# Side-chain swaps in a minibinder for a Roadblock/LC7 domain protein

The surface covered by the binder is a largely helical, methionine-rich face of a Roadblock/LC7 domain protein from unclassified Methanomassiliicoccales, bordered by loops and charged side chains. The binder is a 90-residue miniprotein that meets this face mainly through its first and third helices.

Target sequence: MQDVAKLNNVVVKLSKMDSVVNVYASSRAGVFALGAAPKMTDRAMISAITSMMLGAAEQIGREMGDELNHVTLHLNDSCMVILGVGNKHLIGMVLDRSADPDKVAKEAISIIAQA

Starting binder sequence: SAAEAEAQRLKREIAVLVFKAAGLHLQVMQVKKRGGGPGERAERKKLYEQILPILLQIRAKAKKVNDDDKFNAASAFIAYVRRQIKELSN

The predicted pose of the binder on its target:
Amino acid sequence: MQDVAKLNNVVVKLSKMDSVVNVYASSRAGVFALGAAPKMTDRAMISAITSMMLGAAEQIGREMGDELNHVTLHLNDSCMVILGVGNKHLIGMVLDRSADPDKVAKEAISIIAQA
Amino acid sequence: SAAEAEAQRLKREIAVLVFKAAGLHLQVMQVKKRGGGPGERAERKKLYEQILPILLQIRAKAKKVNDDDKFNAASAFIAYVRRQIKELSN
């Protein structure tokens, strides 16, 4: 399942997880697709920069002979998890400060794989 | 081959440039979070003026390696940065 309906179902499920504040999906070309961007942020800006960051992180993984699992950004009051979804999309998740981003990423990957 | 080696070098260069641009943009966000103190607009403008040439390099290199996704993402962020510079210039 690689269509928009699958992506929307995943975003909805992820948005209901404890400690998850916002969930959005964007294309890897930097176009916002669906969900809720982080509050007080420009959709176009966040979509463009997270798509570029994901691609750069994936390149580092390939150079190490490995495969990227996820990207975590640790901010002062929150954190953000960025995950690839197939060849064309990504999911960005804003978590509250108490969250365990590695645990959240594992659960999100499982939800994506089941959809 | 020499063509494949050049493409891998360009992809590595793109990755480095992306993290440089992201780091500068995080500084923009930190300045914005501090609020509208004196010089805040000038500081954000200066940072965006540093970001723009990096994005132009990313886009040019993405075109050379036929990475359409990166080309389009860089183009979208270039447009955003140019709007910010114009807005901050009065």

All structures and binding effects described here are computed, and only experiment could confirm them. Each design applies one or more swaps to the parent sequence, meaning the best binder up to that point, and is compared with it.

## A76H

In the binder's third helix, A76 only grazes target A48. With histidine in its place, the predicted affinity is higher than that of the starting sequence. H76 rests against V31 in a target loop, which suggests that the ring spans a gap too wide for a methyl group. In the binder's first helix, Q8 also gains a hydrogen bond to target Q59 and K11 settles against the same residue, so the benefit may not be entirely local. A76H enters the parent sequence.

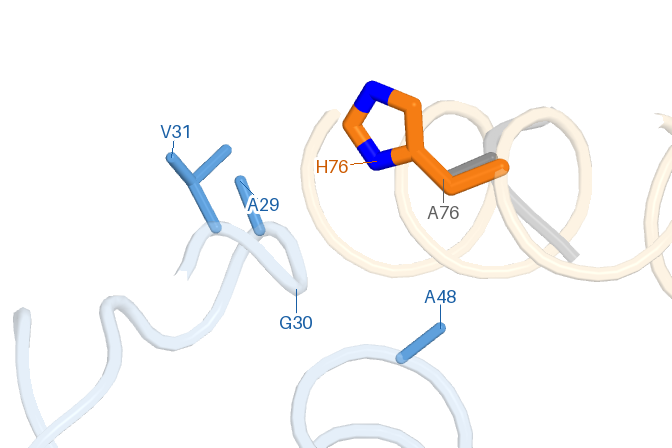
The A76H swap beside target A29, G30, V31 and A48, with the old side chain in gray, the new one in orange and target residues in blue. Dashes in these pictures mark polar contacts in a single prediction; the text goes by what most predictions agree on, which may be fewer bonds.

## H76Y

The next design replaces H76, the binder's contact with target V31, with tyrosine. The predicted outlook for binding is strongly negative. No reliable bound arrangement emerges, so there are no new contacts to interpret. One possibility is that the space beside V31 accommodates an imidazole but not the longer phenol group. The parent keeps H76.

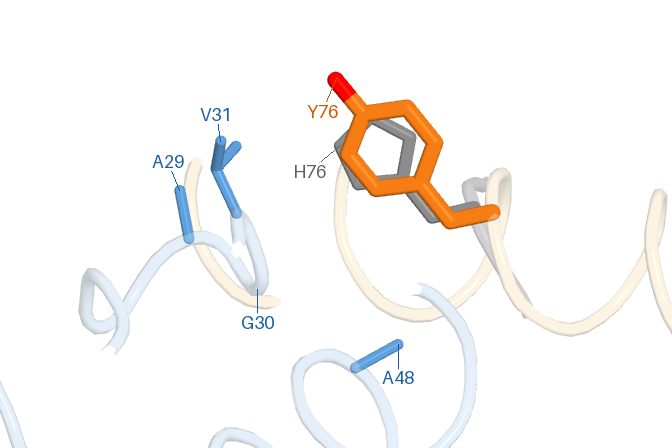
The H76Y swap with target A29, G30, V31 and A48.

## D69S

Consider D69S, which shortens and neutralizes a third-helix residue lying against target R28 and A29. It is predicted to weaken binding greatly, and the binder's placement becomes uncertain. A carboxylate near an arginine may offer an electrostatic attraction that serine cannot, although the modelled D69 contact is one of packing, without a defined salt bridge. D69 stays.

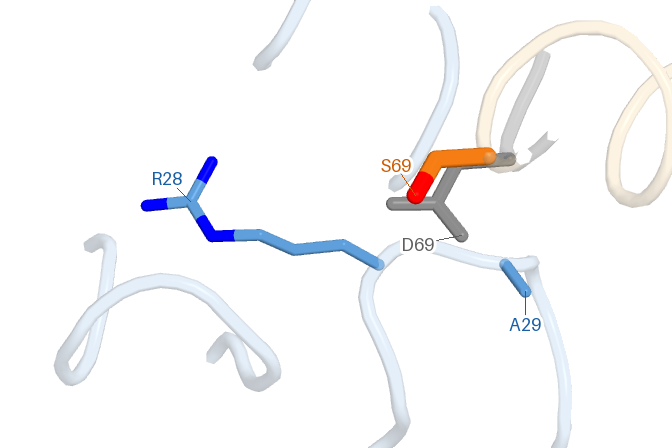
The D69S swap with target R28 and A29.

## D69E

D69E keeps the charge of the same binder residue beside target R28 and A29 but adds a methylene group. Its computed affinity is lower than the parent's, again without a dependable model of the complex. The penalty is smaller than for serine. Together, the two designs suggest that negative charge helps here but that aspartate's shorter reach also matters, and D69 is retained.

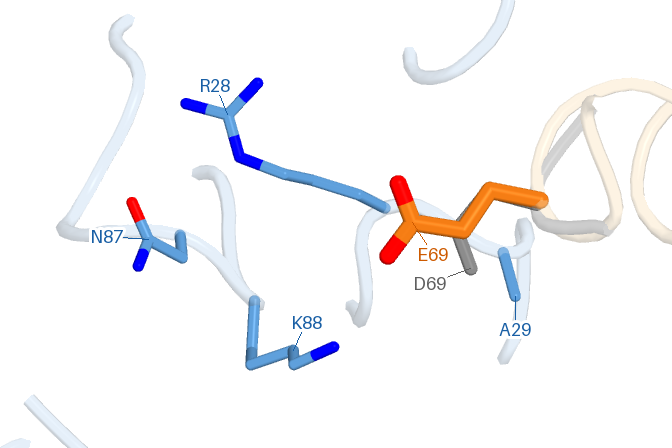
The D69E swap with target R28, A29, N87 and K88.

## F77I

F77, in the binder's third helix, lies across target M45, I49 and M52. For its replacement by isoleucine, the modelled binding outlook is negative, and the complex cannot be placed with confidence. Isoleucine is also hydrophobic, but it probably lacks the broad, flat face with which an aromatic ring covers flexible methionine side chains. The parent keeps F77.

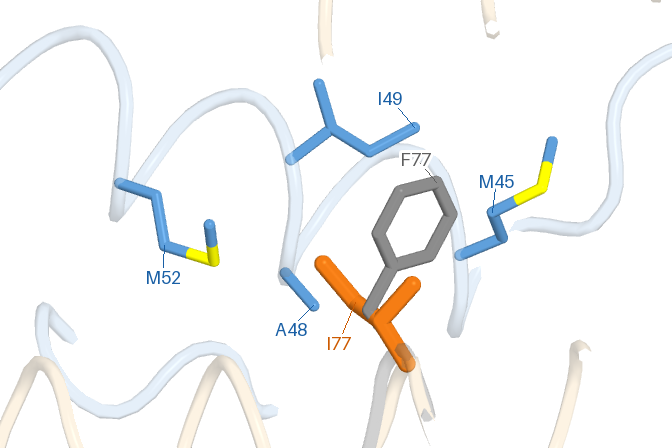
The F77I swap with target M45, A48, I49 and M52.

## K70M

Now take K70M, at a third-helix position where the binder's lysine makes only marginal contact with target G55. This swap is predicted to strengthen binding greatly. M70 fits against both M52 and G55 of the target, and I58 in the binder's second helix also comes into contact with M52.

Glycine has no side chain, so it leaves a shallow hollow in a helix surface. Methionine can plausibly fill that hollow with a reach similar to lysine's, but without the cost of stripping water from a charged group. K70M is carried forward.

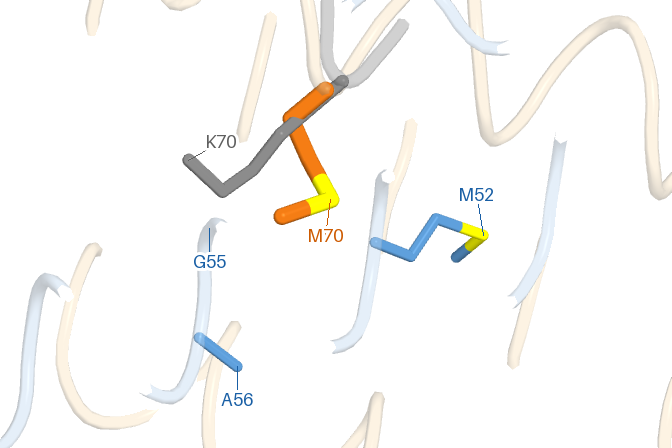
The K70M swap with target M52, G55 and A56.

## A15V/K32A/Y48L/N90Q

Of the binder residues changed here, A15 in the first helix touches target A56. K32 in the first helix, Y48 in the second and N90 at the chain's end have no persistent contact with the target. The combined variant's predicted affinity is higher than the parent's.

V15 reaches target A56, Q59 and I60, while the other new residues remain out of steady contact. Binder A22 gains target I49 and binder M29 gains target M45, whereas Q8 loses its hydrogen bond to Q59 and F19 loses its contact with I60. Fuller packing by valine is a plausible explanation, but no design separates it from the accompanying swaps, which could act through the binder's fold. All four enter the parent sequence.

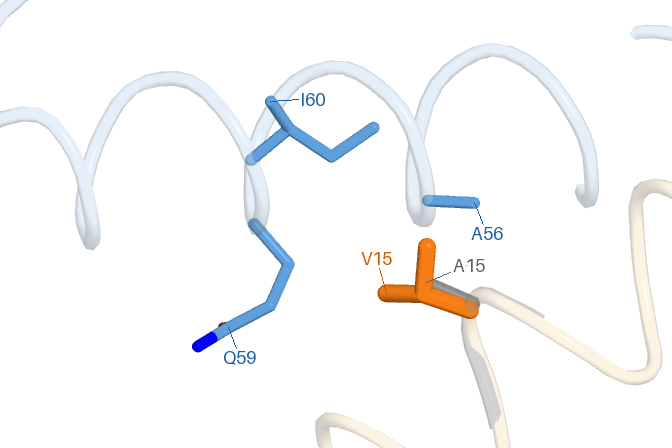
The A15V swap with target A56, Q59 and I60.

## L26P

L26 sits within the binder's first helix and just brushes target L75. The predicted outlook for L26P is unfavorable. Proline makes no lasting target contact, and other contacts disappear: binder A22 with I49, M29 with M45, and A73 with M52. Proline lacks the amide hydrogen needed for helical hydrogen bonding, so these scattered losses probably reflect a distorted helix more than the missing leucine contact. L26 stays.

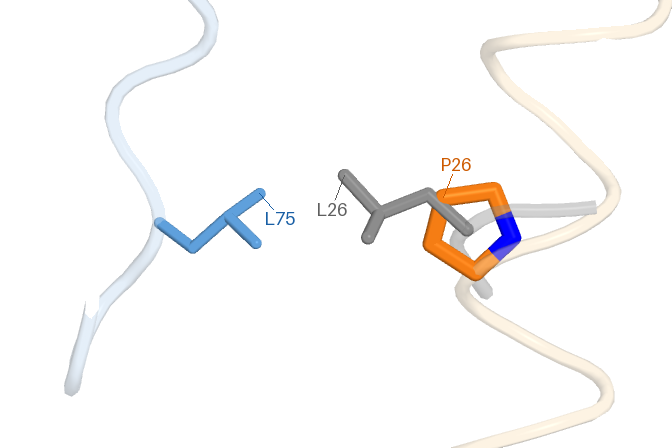
The L26P swap with target L75.

## Q8L

Consider Q8L, early in the binder's first helix, where glutamine now only skims target Q59 and E63. It is expected to leave binding about the same. L8 does rest against E63, but a hydrophobic side chain probably gains little from a charged partner at the edge of the interface. The parent keeps Q8.

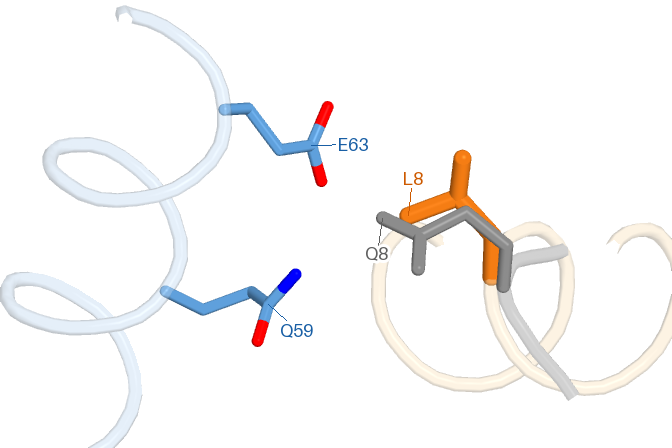
The Q8L swap with target Q59 and E63.

## K33M

Binder K33, in the first helix, forms a salt bridge with D77 in a target loop. With methionine here, the computed affinity is essentially that of the parent. The salt bridge disappears and M33 finds no stable partner on the target. The ion pair may contribute little because water solvates the separated charges nearly as well. The swap is not adopted.

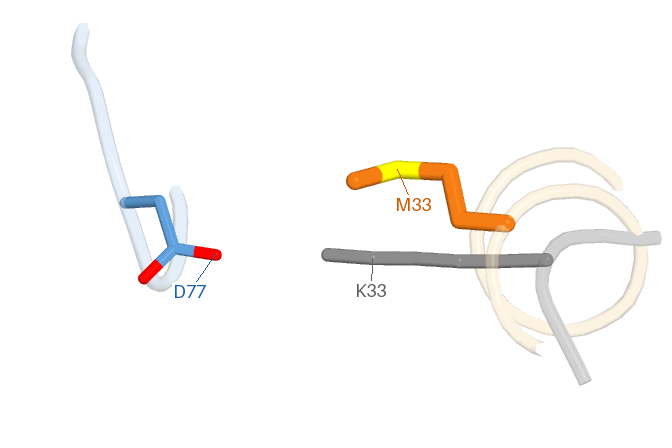
The K33M swap with target D77.

## I58V

I58 reaches target M52 from the binder's second helix. The modelled outlook for I58V is neutral. Valine still contacts M52 despite being one carbon smaller, although binder A73 no longer does. Either branched hydrophobic residue therefore seems adequate here, and the parent retains I58.

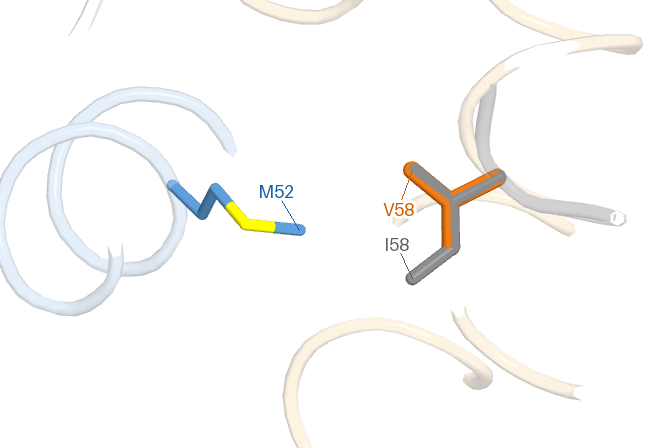
The I58V swap with target M52.

## L55V

Nearby in the second helix is L55V, which shortens a binder leucine that scarcely reaches target M52. It is predicted to make little difference to binding. V55 remains at the fringe of M52, while binder I58 and A73 both lose contact with it. The contacts alone do not explain why these losses are tolerated, though the remaining binder residues around M52 may cover it sufficiently. L55 stays.

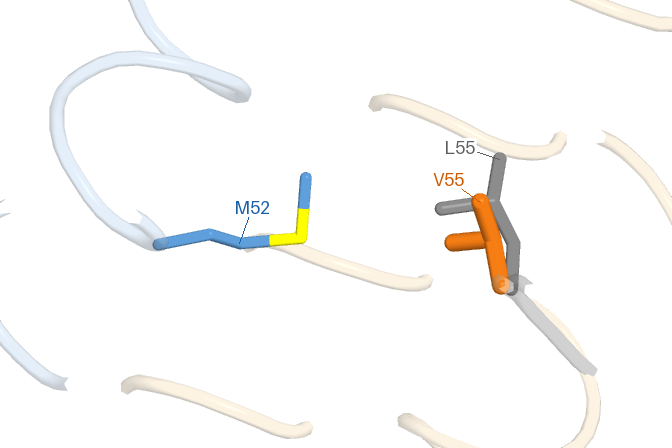
The L55V swap with target M52.

## F77W

In the current parent, F77 contacts target M45, A48, I49 and M52. The tryptophan variant's predicted affinity is about equal to the parent's. W77 keeps I49 and M52 but loses M45 and A48. Elsewhere, binder A74 gains target M52, while A22 loses I49 and N72 loses A29.

The larger ring thus appears to redistribute the packing without improving it. Alongside F77I, this suggests that the site prefers an aromatic side chain but offers no reward for extra bulk. F77 is retained.

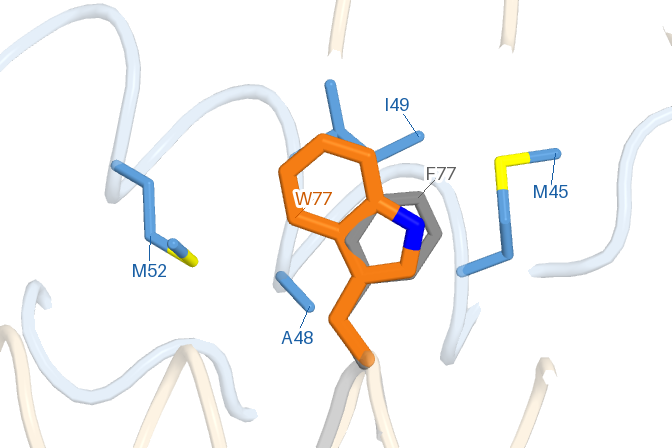
The F77W swap with target M45, A48, I49 and M52.

## V15L

V15, in the binder's first helix, nestles against target A56, Q59 and I60. The computed binding outlook for V15L is negative. Leucine maintains contact with A56 and I60 but loses Q59. Alanine reached only A56 in the earlier parent, so valine's compact branching may match this site best, with leucine placing its bulk too far from the backbone. The parent keeps V15.

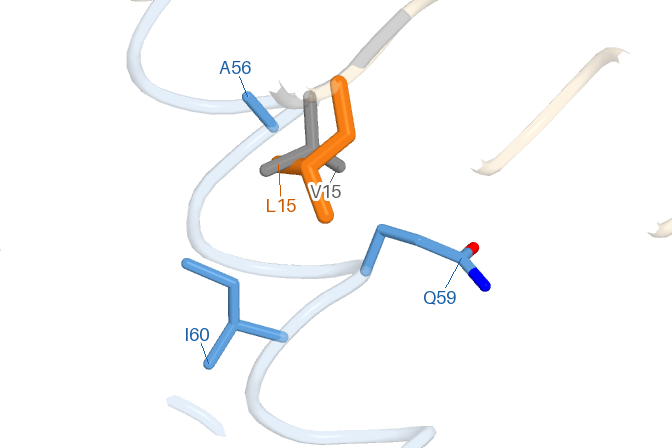
The V15L swap with target A56, Q59 and I60.

## A73G

Consider A73G in the binder's third helix, where alanine touches target M52 and forms a backbone-to-backbone hydrogen bond with target A29. Removing the methyl group is predicted to leave binding largely unchanged. G73 loses the M52 contact but preserves the hydrogen bond, which needs no side chain. The methyl group therefore seems dispensable, although the value of the hydrogen bond itself remains untested. A73 stays.

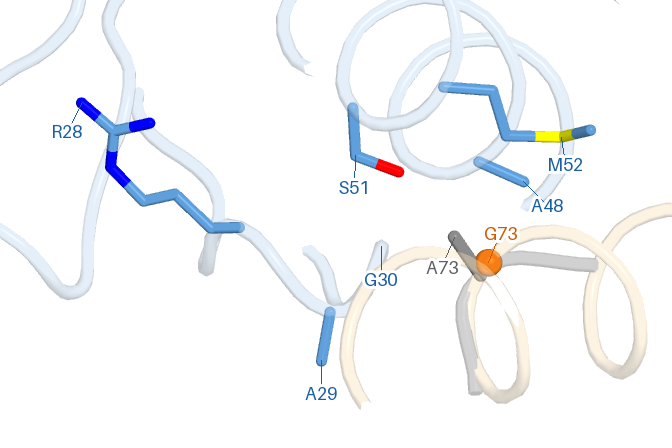
The A73G swap with target R28, A29, G30, A48, S51 and M52.

## R12Q

R12, in the binder's first helix, lies along target E63 and forms a salt bridge with it. The R12Q variant's expected affinity is much the same as the parent's. Glutamine keeps the packing against E63 without the ion pair. As with K33M, a peripheral salt bridge appears to add little, and the swap is not carried forward.

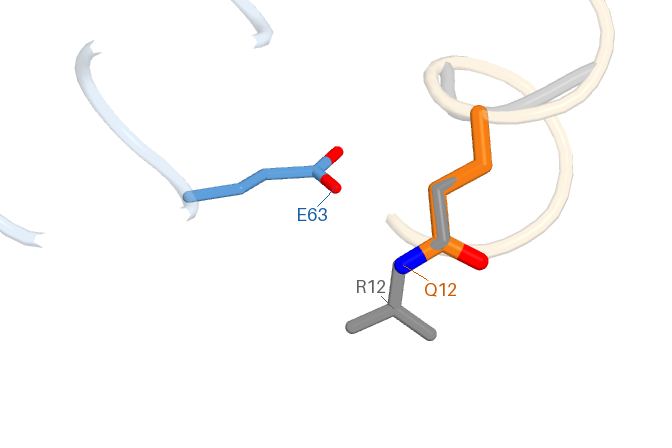
The R12Q swap with target E63.

## The resulting binder and what the target favors

The best design overall is A15V/K32A/Y48L/K70M/A76H/N90Q. It is predicted to bind far better than the starting sequence, and its interface is modelled with confidence.

Final binder sequence: SAAEAEAQRLKREIVVLVFKAAGLHLQVMQVAKRGGGPGERAERKKLLEQILPILLQIRAKAKKVNDDDMFNAASHFIAYVRRQIKELSQ

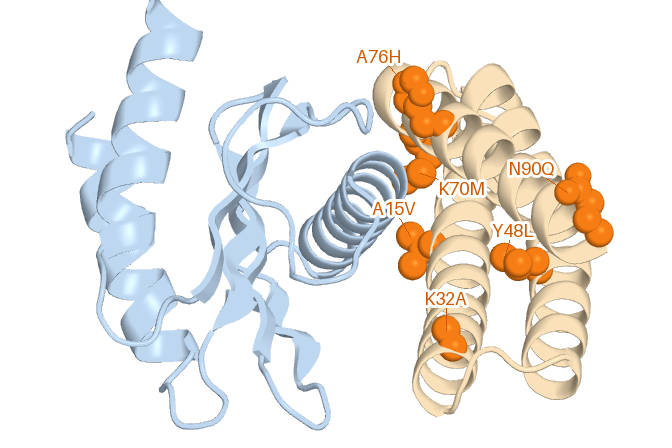
The final complex, with the target in pale blue, the binder in pale orange and the side chains that differ from the start as orange spheres.

The predictions favor close hydrophobic coverage of the target's helical face from M45 to I60. On the binder, this means an aromatic ring at 77 over target I49 and M52, methionine at 70 against M52 and G55, and a compact branched residue at 15 against A56, Q59 and I60. Binder V18, F19, A22, H25, M29 and Y80 extend this coverage, although their individual roles are untested. Along the target's loop from R28 to V31, the preferences appear specific: aspartate at binder position 69 and histidine at 76.

The computed results argue against proline at binder position 26, tyrosine at 76, serine or glutamate at 69, isoleucine at 77 and leucine at 15. Positions 8, 55, 58 and 73 tolerate the swaps tried, and either salt bridge, from R12 or K33, can be removed individually at little predicted cost. Overall, the models favor intact helices carrying side chains sized to the target's nonpolar surface, with less emphasis on ion pairs at its rim.